The target is a bacterial cupin.

Target sequence: MEQKIVSKPWGHEVIWAVTKDYVGKILVIKAGHQLSLQFHRVKEESIYLAKGVMRYQIENDAGEMEEVLMKQGSTHHTLPNRKHRMIAVEDCEVFEVSTPHLEDVVRLEDSYGRGPGTGAAQ

Starting minibinder sequence: RETFKDMSPAEKAERKEVIREGQKKLKSAKGKLRRRMEIILEFLLSVDEDTDADDVRLAVNLLKRLIKQ

The two are predicted to dock like this:
């Protein structure tokens, strides 16, 4: 599989691996930008912050939104159905590995006018 | 200021475009700096007894750097 670059209002994604069992991506997020507030119905993922600092908002086991400040080397394991959002304080590079559910995004809030919806758009 | 009144229509149009581009660029830079500071401030305002103290220290240091720019 060749690398696929997907433009986003907050930066871009690099999809560098897609198999029947997993997907590997890099999220390149510009300072001051953010992803949508979203969750996945079945997609399970882990992230590794390779560069930058970001606020990571995540729904906990009690259904309450929490927030951590992720920095270089920070990781997070995000289960299905957990609301989450990445907000870049600095330019960020986020390495993501996940189950192969590329279209599994339910977007709840968006800062760029894309509106709520389902599909591939983070 | 009255210098704009003495220009030809073409000169006025060109000057307006230059001014608009400069103001847009300045607003964008100020907007970006303000957004980054707001992002950090929002985190600091949400701090509670469960927040990692190292995260608070990092956020304060980042904000201090941005203020000095």
């Amino acid at each position: 599989m060749e690398q696929k670059i997907v433009s986003k209002p907050w930066g871009h994604e690099v999809i560098w691996a897609v198999t029947k069992d997993y997907v590997g991506k890099i999220l390149v997020i510009k300072a001051g930008h953010q992803l949508s507030l979203q969750f996945h119905r079945v997609k399970e993922e882990s992230i590794y912050l390779a560069k930058g600092v970001m606020r990571y908002q995540i729904e906990n086991d009690a259904g309450e939104m929490e927030e951590v400040l992720m920095k270089q080397g920070s990781t997070h394991h995000t289960l299905p159905n957990r609301k989450h959002r990445m907000i870049a304080v600095e330019d960020c590079e986020v390495f993501e590995v996940s189950t192969p559910h590329l279209e599994d995004v339910v977007r709840l809030e968006d800062s760029y006018g894309r509106g709520p919806g389902t599909g591939a758009a983070q | 200021r009255e210098t704009f009144k003495d220009m030809s229509p073409a000169e006025k149009a060109e000057r307006k475009e230059v001014i608009r581009e400069g103001q847009k660029k300045l607003k964008s830079a100020k907007g970006k700096l303000r957004r980054r500071m707001e992002i950090i401030l929002e985190f600091l305002l949400s701090v509670d007894e469960d927040t990692d103290a190292d995260d608070v220290r990092l956020a304060v240091n980042l904000l201090k750097r941005l203020i000095k720019q």

Every structure here is a computed model of the complex, and every binding outcome is a prediction, not a measurement.

## Step 1: Positions 43, 50 and 61

Is the binder better, worse or about the same with F43->Y + D50->G + N61->R? Far worse than the starting design, the prediction says.

Binder F43, on helix 2, lies against target R55, E67 and L69. Neither D50 in a binder loop nor N61 on helix 3 keeps a steady contact. The variant cannot be placed reliably on the target, and with the swaps made together, we cannot blame any one. The starting design remains the running best.

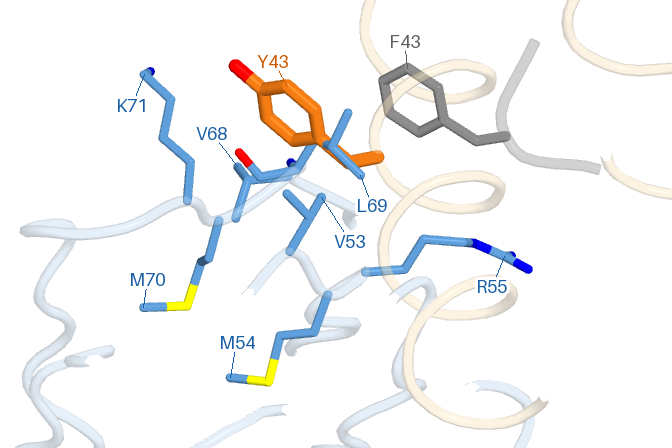
F43->Y overlaid on the earlier pose near target R55 and L69, with the old side chain gray, the new one orange and target residues blue. Only one of the repeated predictions is pictured each time, with dashes for its possible hydrogen bonds; the description keeps to bonds found in a majority of the models.

## Step 2: Moving charges around

Does the binder tolerate R36->I + L58->R + R65->Q without losing affinity? No, predicted affinity falls sharply.

In the running best, R36 on helix 2 hydrogen-bonds to the backbone of target V89. On helix 3, L58 nestles against target V53, L69 and K71, and R65 forms a salt bridge with target E90. The variant has no dependable bound arrangement. Putting a charge into a largely nonpolar contact may hurt, as may losing either arginine.

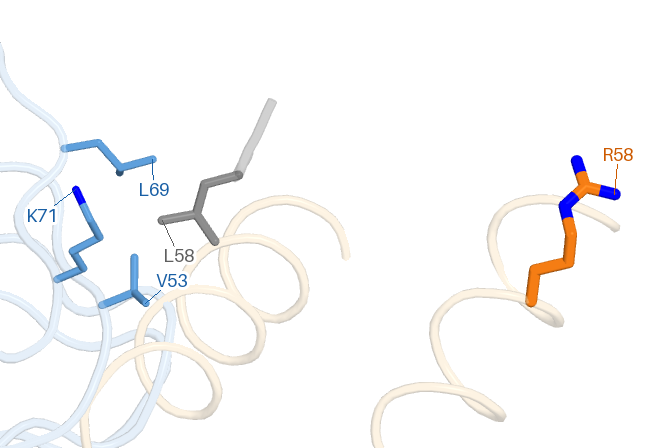
L58->R superimposed on the earlier pose, beside target V53, L69 and K71.

## Step 3: Smaller side chains on helix 2

Does R36->K + I39->T + F43->L reduce affinity for the target? Yes, computed affinity seems to drop a long way.

Binder I39 rests on target G32, R55 and I87, between the patches covered by binder R36 and F43. Every replacement is smaller, and threonine adds polarity. Perhaps the helix no longer fills this surface, although the variant's position is too uncertain to show it.

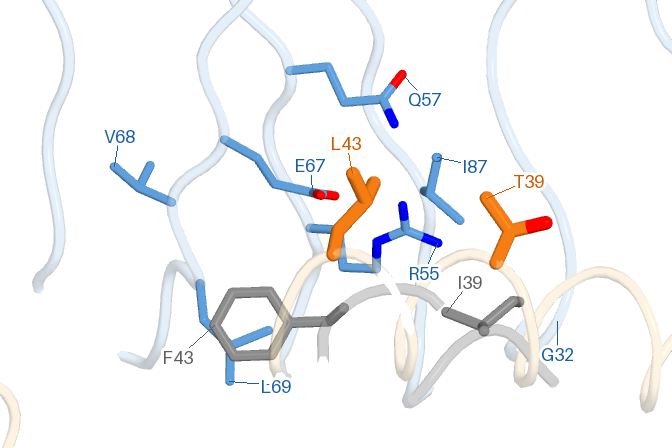
I39->T + F43->L laid onto the earlier pose, with target G32, R55, L69 and I87.

## Step 4: Lysines and a tyrosine

How would you rate R35->K + E42->K + D55->Y: better, worse or a tie? Much worse in the model.

On helix 2, binder R35 hydrogen-bonds to target Q34, and binder E42 pairs with target R55. On helix 3, binder D55 hydrogen-bonds to the backbone of target L69. No convincing complex emerges after the swaps. Lysine at 42 would face a like charge, so repulsion is a reasonable suspect, though this step does not isolate it.

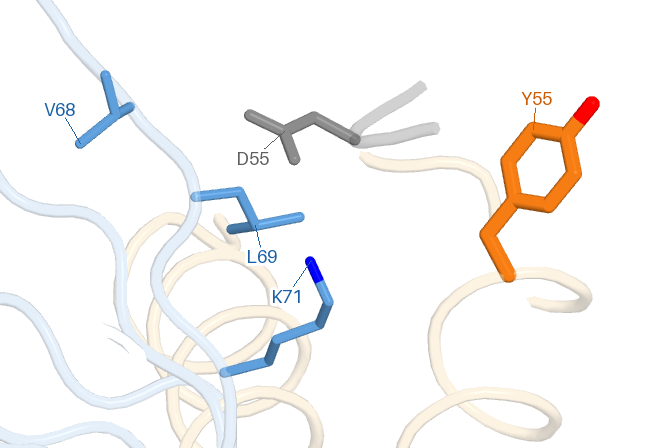
D55->Y overlaid on the earlier pose, near target V68, L69 and K71.

## Step 5: Glutamine at 43

Can the binder take F43->Q alone and keep its affinity? No, a large loss is predicted.

Glutamine trades a flat ring for a flexible, polar side chain. Its contacts cannot be read reliably, but the ring probably matters because it covers target L69 and the hydrocarbon stems of R55 and E67. Even charged residues offer nonpolar surface.

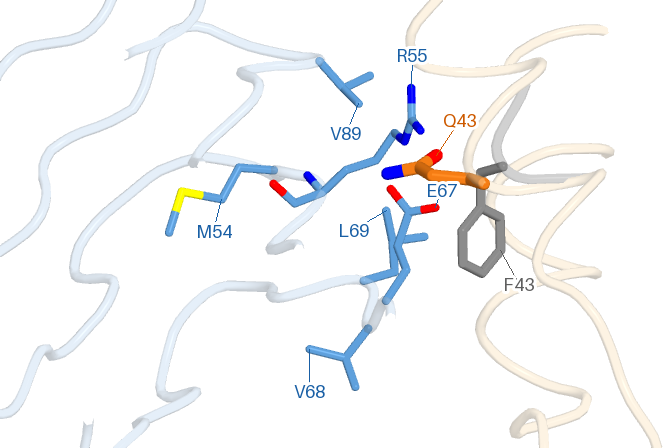
F43->Q set on the earlier pose, beside target R55, E67 and L69.

## Step 6: Valine at 43

Does F43->V weaken binding? Yes, modelled binding appears far weaker.

Valine is nonpolar, but it is short and branches close to the backbone, which helices tend to dislike. It probably cannot span target R55, E67 and L69 as phenylalanine does, and the model finds no clear placement for the variant.

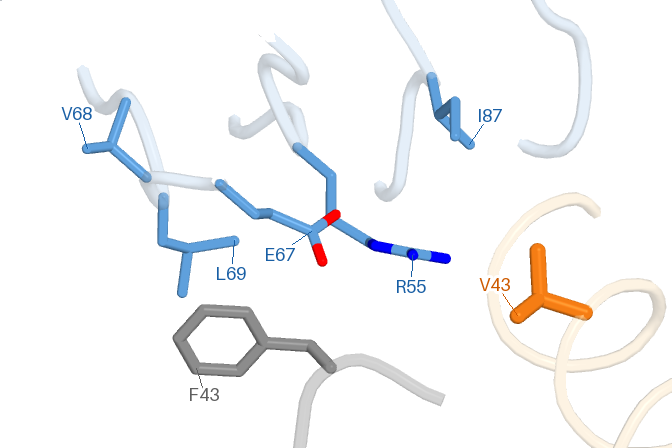
F43->V superimposed on the earlier pose, with target R55, E67 and L69.

## Step 7: A ring at 62

Where does L62->F land: ahead, behind or level? Far behind the running best, by prediction.

Binder L62, on helix 3, meets V53 on a target strand. Phenylalanine keeps the nonpolar character but is bulkier and more rigid. With no trustworthy complex to inspect, we can only infer that its shape suits this spot poorly.

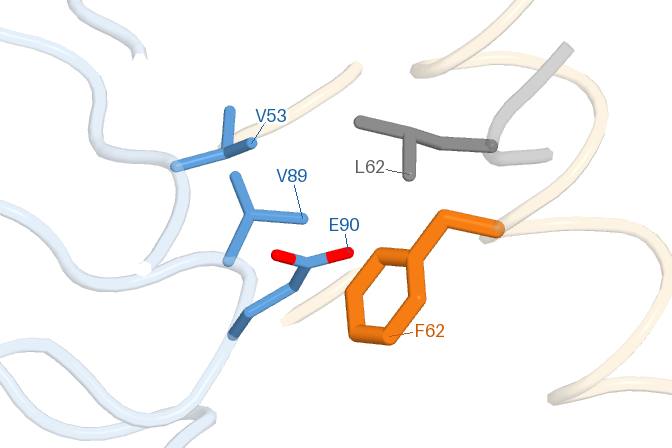
L62->F laid onto the earlier pose, near target V53, V89 and E90.

## Step 8: Threonine at 40

Is I40->T tolerated at no cost in affinity? No, the computed cost is heavy.

Binder I40, on helix 2, makes a hydrophobic contact with V89 in a target loop. Threonine branches similarly, but is shorter and carries a hydroxyl. It likely covers the valine less well, though the variant's own contacts remain unresolved.

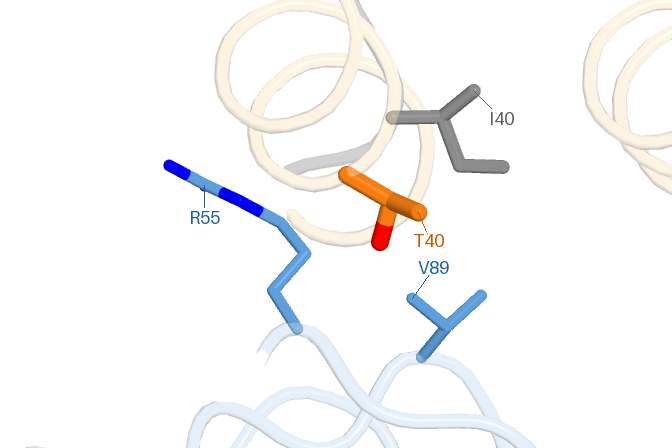
I40->T overlaid on the earlier pose, beside target R55 and V89.

## Step 9: Glutamine at 62

Does L62->Q lower affinity? Yes, predicted affinity looks much lower.

Glutamine offers a polar amide where leucine touches target V53, and the binder is left without a well-defined position. Since phenylalanine also fares badly here, the site seems to need both leucine's nonpolar character and something near its shape.

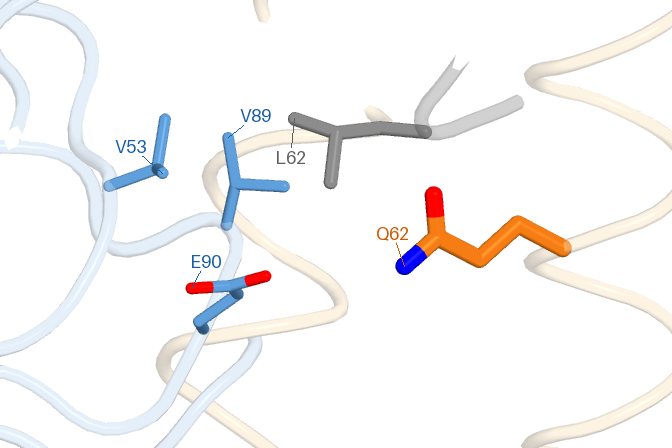
L62->Q set on the earlier pose, with target V53, V89 and E90.

## Step 10: Leucine at 43

Would you call F43->L a gain, a loss or a draw? A large predicted loss.

This swap from step 3 now stands alone, and it is enough to make the bound arrangement uncertain. Taken with glutamine and valine, leucine suggests that target R55, E67 and L69 favor a broad aromatic face, and that being hydrophobic is not sufficient.

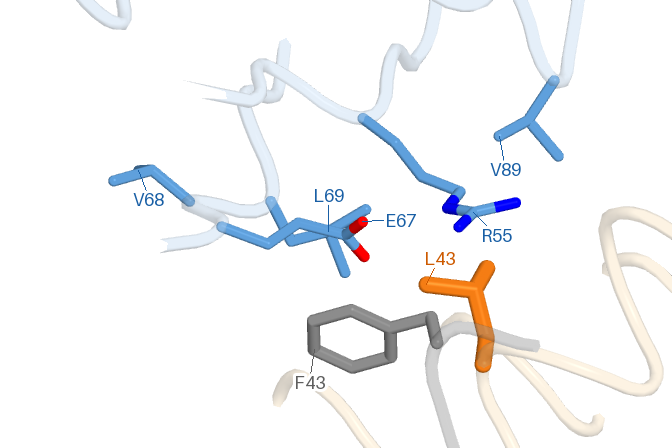
F43->L beside target R55, E67 and L69.

## Step 11: Positions 35, 36 and 39

Does affinity survive R35->A + R36->E + I39->F? No, it is expected to fall steeply.

The binder's arginines normally engage the target's loops, R35 at G32 and Q34, and R36 at A31 and V89. Neither alanine nor glutamate can donate side-chain hydrogen bonds as arginine does. That could explain the loss, but we have no reliable view of the new contacts and cannot separate the swaps.

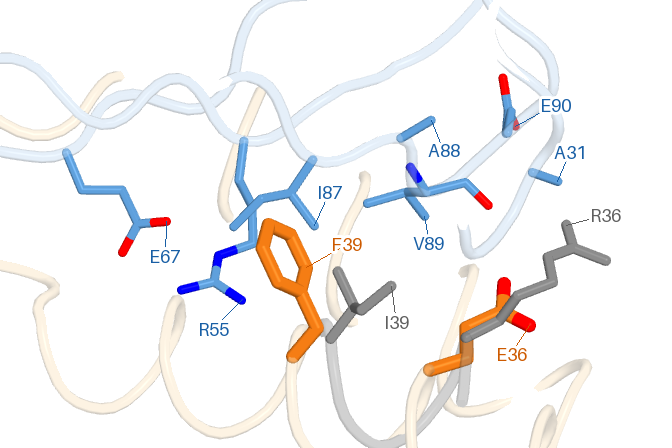
R36->E + I39->F superimposed on the earlier pose, near target A31, I87, V89 and E90.

## Step 12: Neighboring tyrosines and a glutamine

Does I39->Y + I40->Y + F43->Q cost the binder affinity? Yes, apparently a great deal in the model.

Bulky rings replace the binder isoleucines that meet target G32, R55, I87 and V89, and no credible placement results. Crowding is possible, but F43->Q is already damaging alone, so we learn little about either tyrosine.

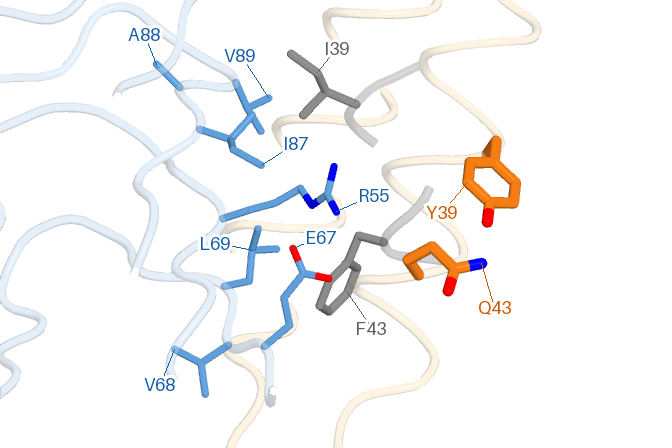
I39->Y + F43->Q laid onto the earlier pose, with target R55, E67, L69 and I87.

## Step 13: Tryptophan at 36

Is R36->W better, worse or tied with the running best? It is computed to be far worse.

Binder R36 lies along target A31 and reaches the backbone of target V89. Tryptophan can also donate a hydrogen bond, but from a stiff ring that plausibly cannot match arginine's geometry. The modelled complex is too uncertain to confirm this.

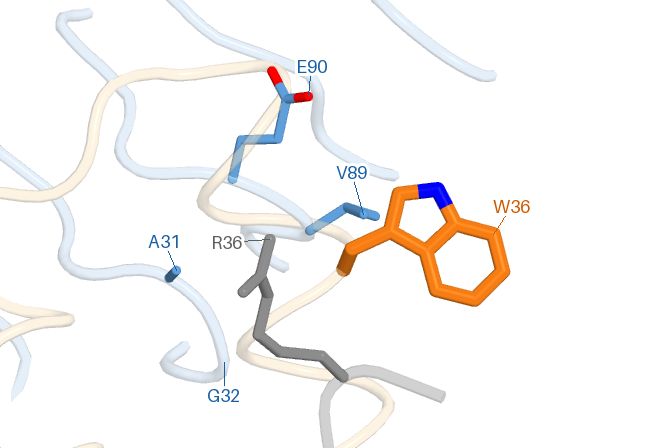
R36->W overlaid on the earlier pose, beside target A31, G32, V89 and E90.

## Step 14: Glutamine at 36

Can R36->Q be made without sacrificing affinity? No, the prediction is again a severe loss.

Glutamine is flexible and can donate hydrogen bonds, yet this variant also lacks a settled position. Together with tryptophan, it suggests that the target loops around A31 and V89 favor arginine's reach, its positive charge, or both.

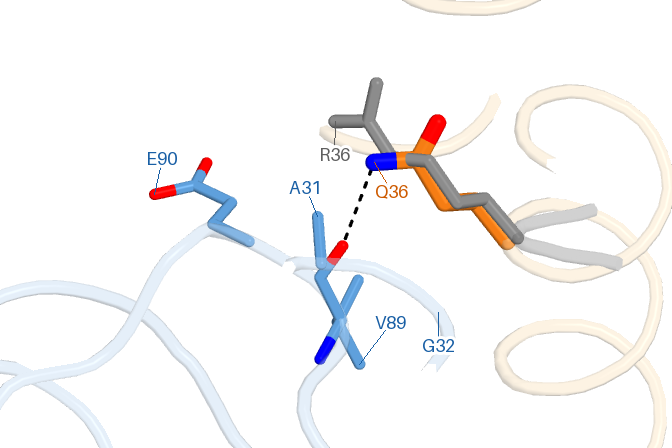
R36->Q near target A31, G32, V89 and E90.

## Step 15: Methionine and small hydroxyls

Does I39->M + F43->T + R65->S diminish affinity? Yes, modelled affinity seems greatly diminished, so the starting design is still the running best.

The swaps alter the side chain facing target G32 and I87, remove the ring over target L69 and take away the charge paired with target E90. The new contacts are unclear. Given the single swaps at binder position 43, losing the ring may be explanation enough.

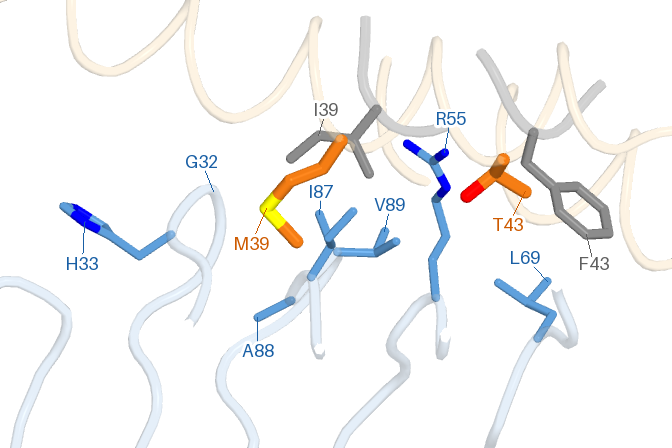
I39->M + F43->T set on the earlier pose, with target G32, R55, L69 and I87.

## Step 16: Rings and a lysine

What is your verdict on I39->F + F43->Y + R65->K: better, worse or a tie? Far better, by prediction, and all three swaps enter the running best.

Binder F39 keeps the contacts with target G32 and I87 and adds H33. It no longer packs against target R55, though its backbone still hydrogen-bonds to that residue. Binder Y43 covers target R55, E67 and L69 as phenylalanine did, while K65 gives up the salt bridge to target E90 and finds no lasting partner.

Elsewhere, binder K32 now touches target A31, and binder R35 trades its hydrogen bond to target Q34 for one to the backbone of G32. Binder D55 loses its hydrogen bond to the backbone of target L69.

Fuller coverage of the target loop by F39 is a plausible reason for the gain, but no swap is isolated. Notice that F43->Y and I39->F each appear in a losing combination, in steps 1 and 11. A combination's result need not apply to each of its members.

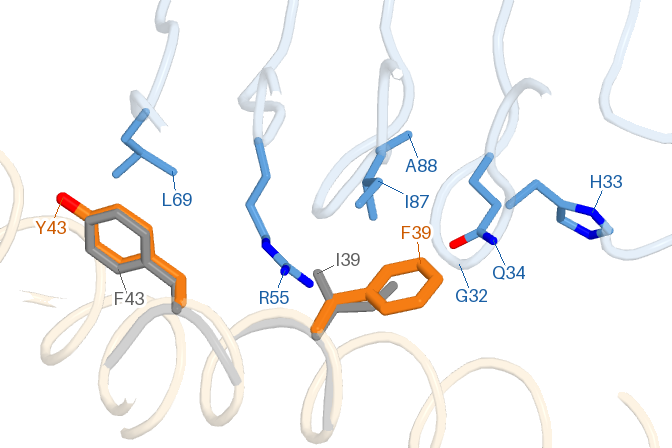
I39->F + F43->Y among target G32, H33, R55, L69 and I87.

## Step 17: Alanine at 32

Is K32->A tolerated without loss of affinity? Yes, and predicted affinity even improves, so the swap joins the running best.

Binder K32, on helix 2, leans on target A31, whereas alanine only grazes it. Meanwhile, binder E42 gains packing against its salt-bridge partner, target R55. Alanine favors helices, and its small size may let this one settle more comfortably, but the contacts alone do not clearly explain the gain.

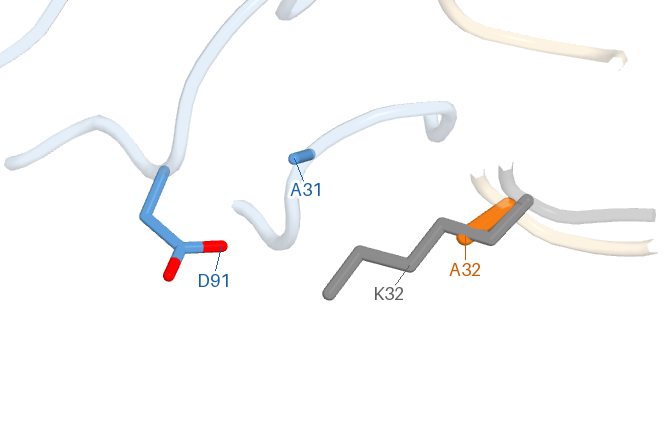
K32->A with target A31 and D91.

## What this target wants

The best design overall carries K32->A + I39->F + F43->Y + R65->K. It is predicted to bind far better than the start, with a confidently modelled interface.

Final sequence: RETFKDMSPAEKAERKEVIREGQKKLKSAKGALRRRMEFILEYLLSVDEDTDADDVRLAVNLLKKLIKQ

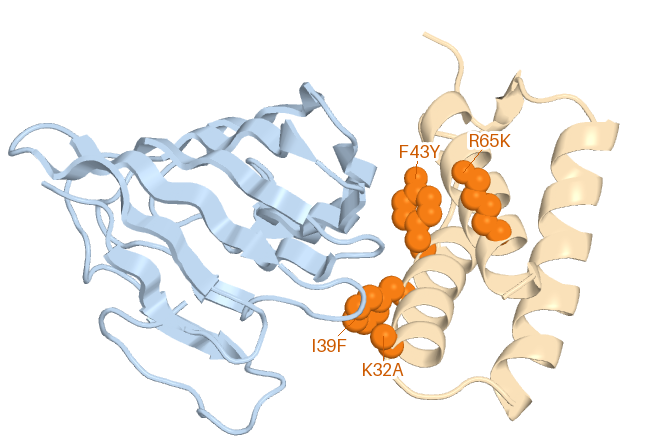
The whole final complex, with the target pale blue, the binder pale orange and side chains that differ from the start as orange spheres.

The predictions favor an aromatic center on binder helix 2, with F39 against target G32, H33 and I87, and Y43 across target R55, E67 and L69. Around it they favor aliphatic side chains: binder I40 on target V89, L58 on target V53, L69 and K71, and L62 on target V53.

Polar contacts complete the modelled interface. Binder R35 and R36 hydrogen-bond to the target backbone at G32 and V89, while binder E42 and D55 form salt bridges with target R55 and K71, respectively. Of these binder residues, only R36 is probed alone. Alanine is preferred to lysine at binder position 32, and the best design manages without a salt bridge from position 65.

The predictions argue against losing the ring at binder position 43, putting threonine at 40, replacing L62 with phenylalanine or glutamine, and trading R36 for tryptophan or glutamine. Positive charges at 42 and 58 also look risky, though that evidence comes only from combined swaps.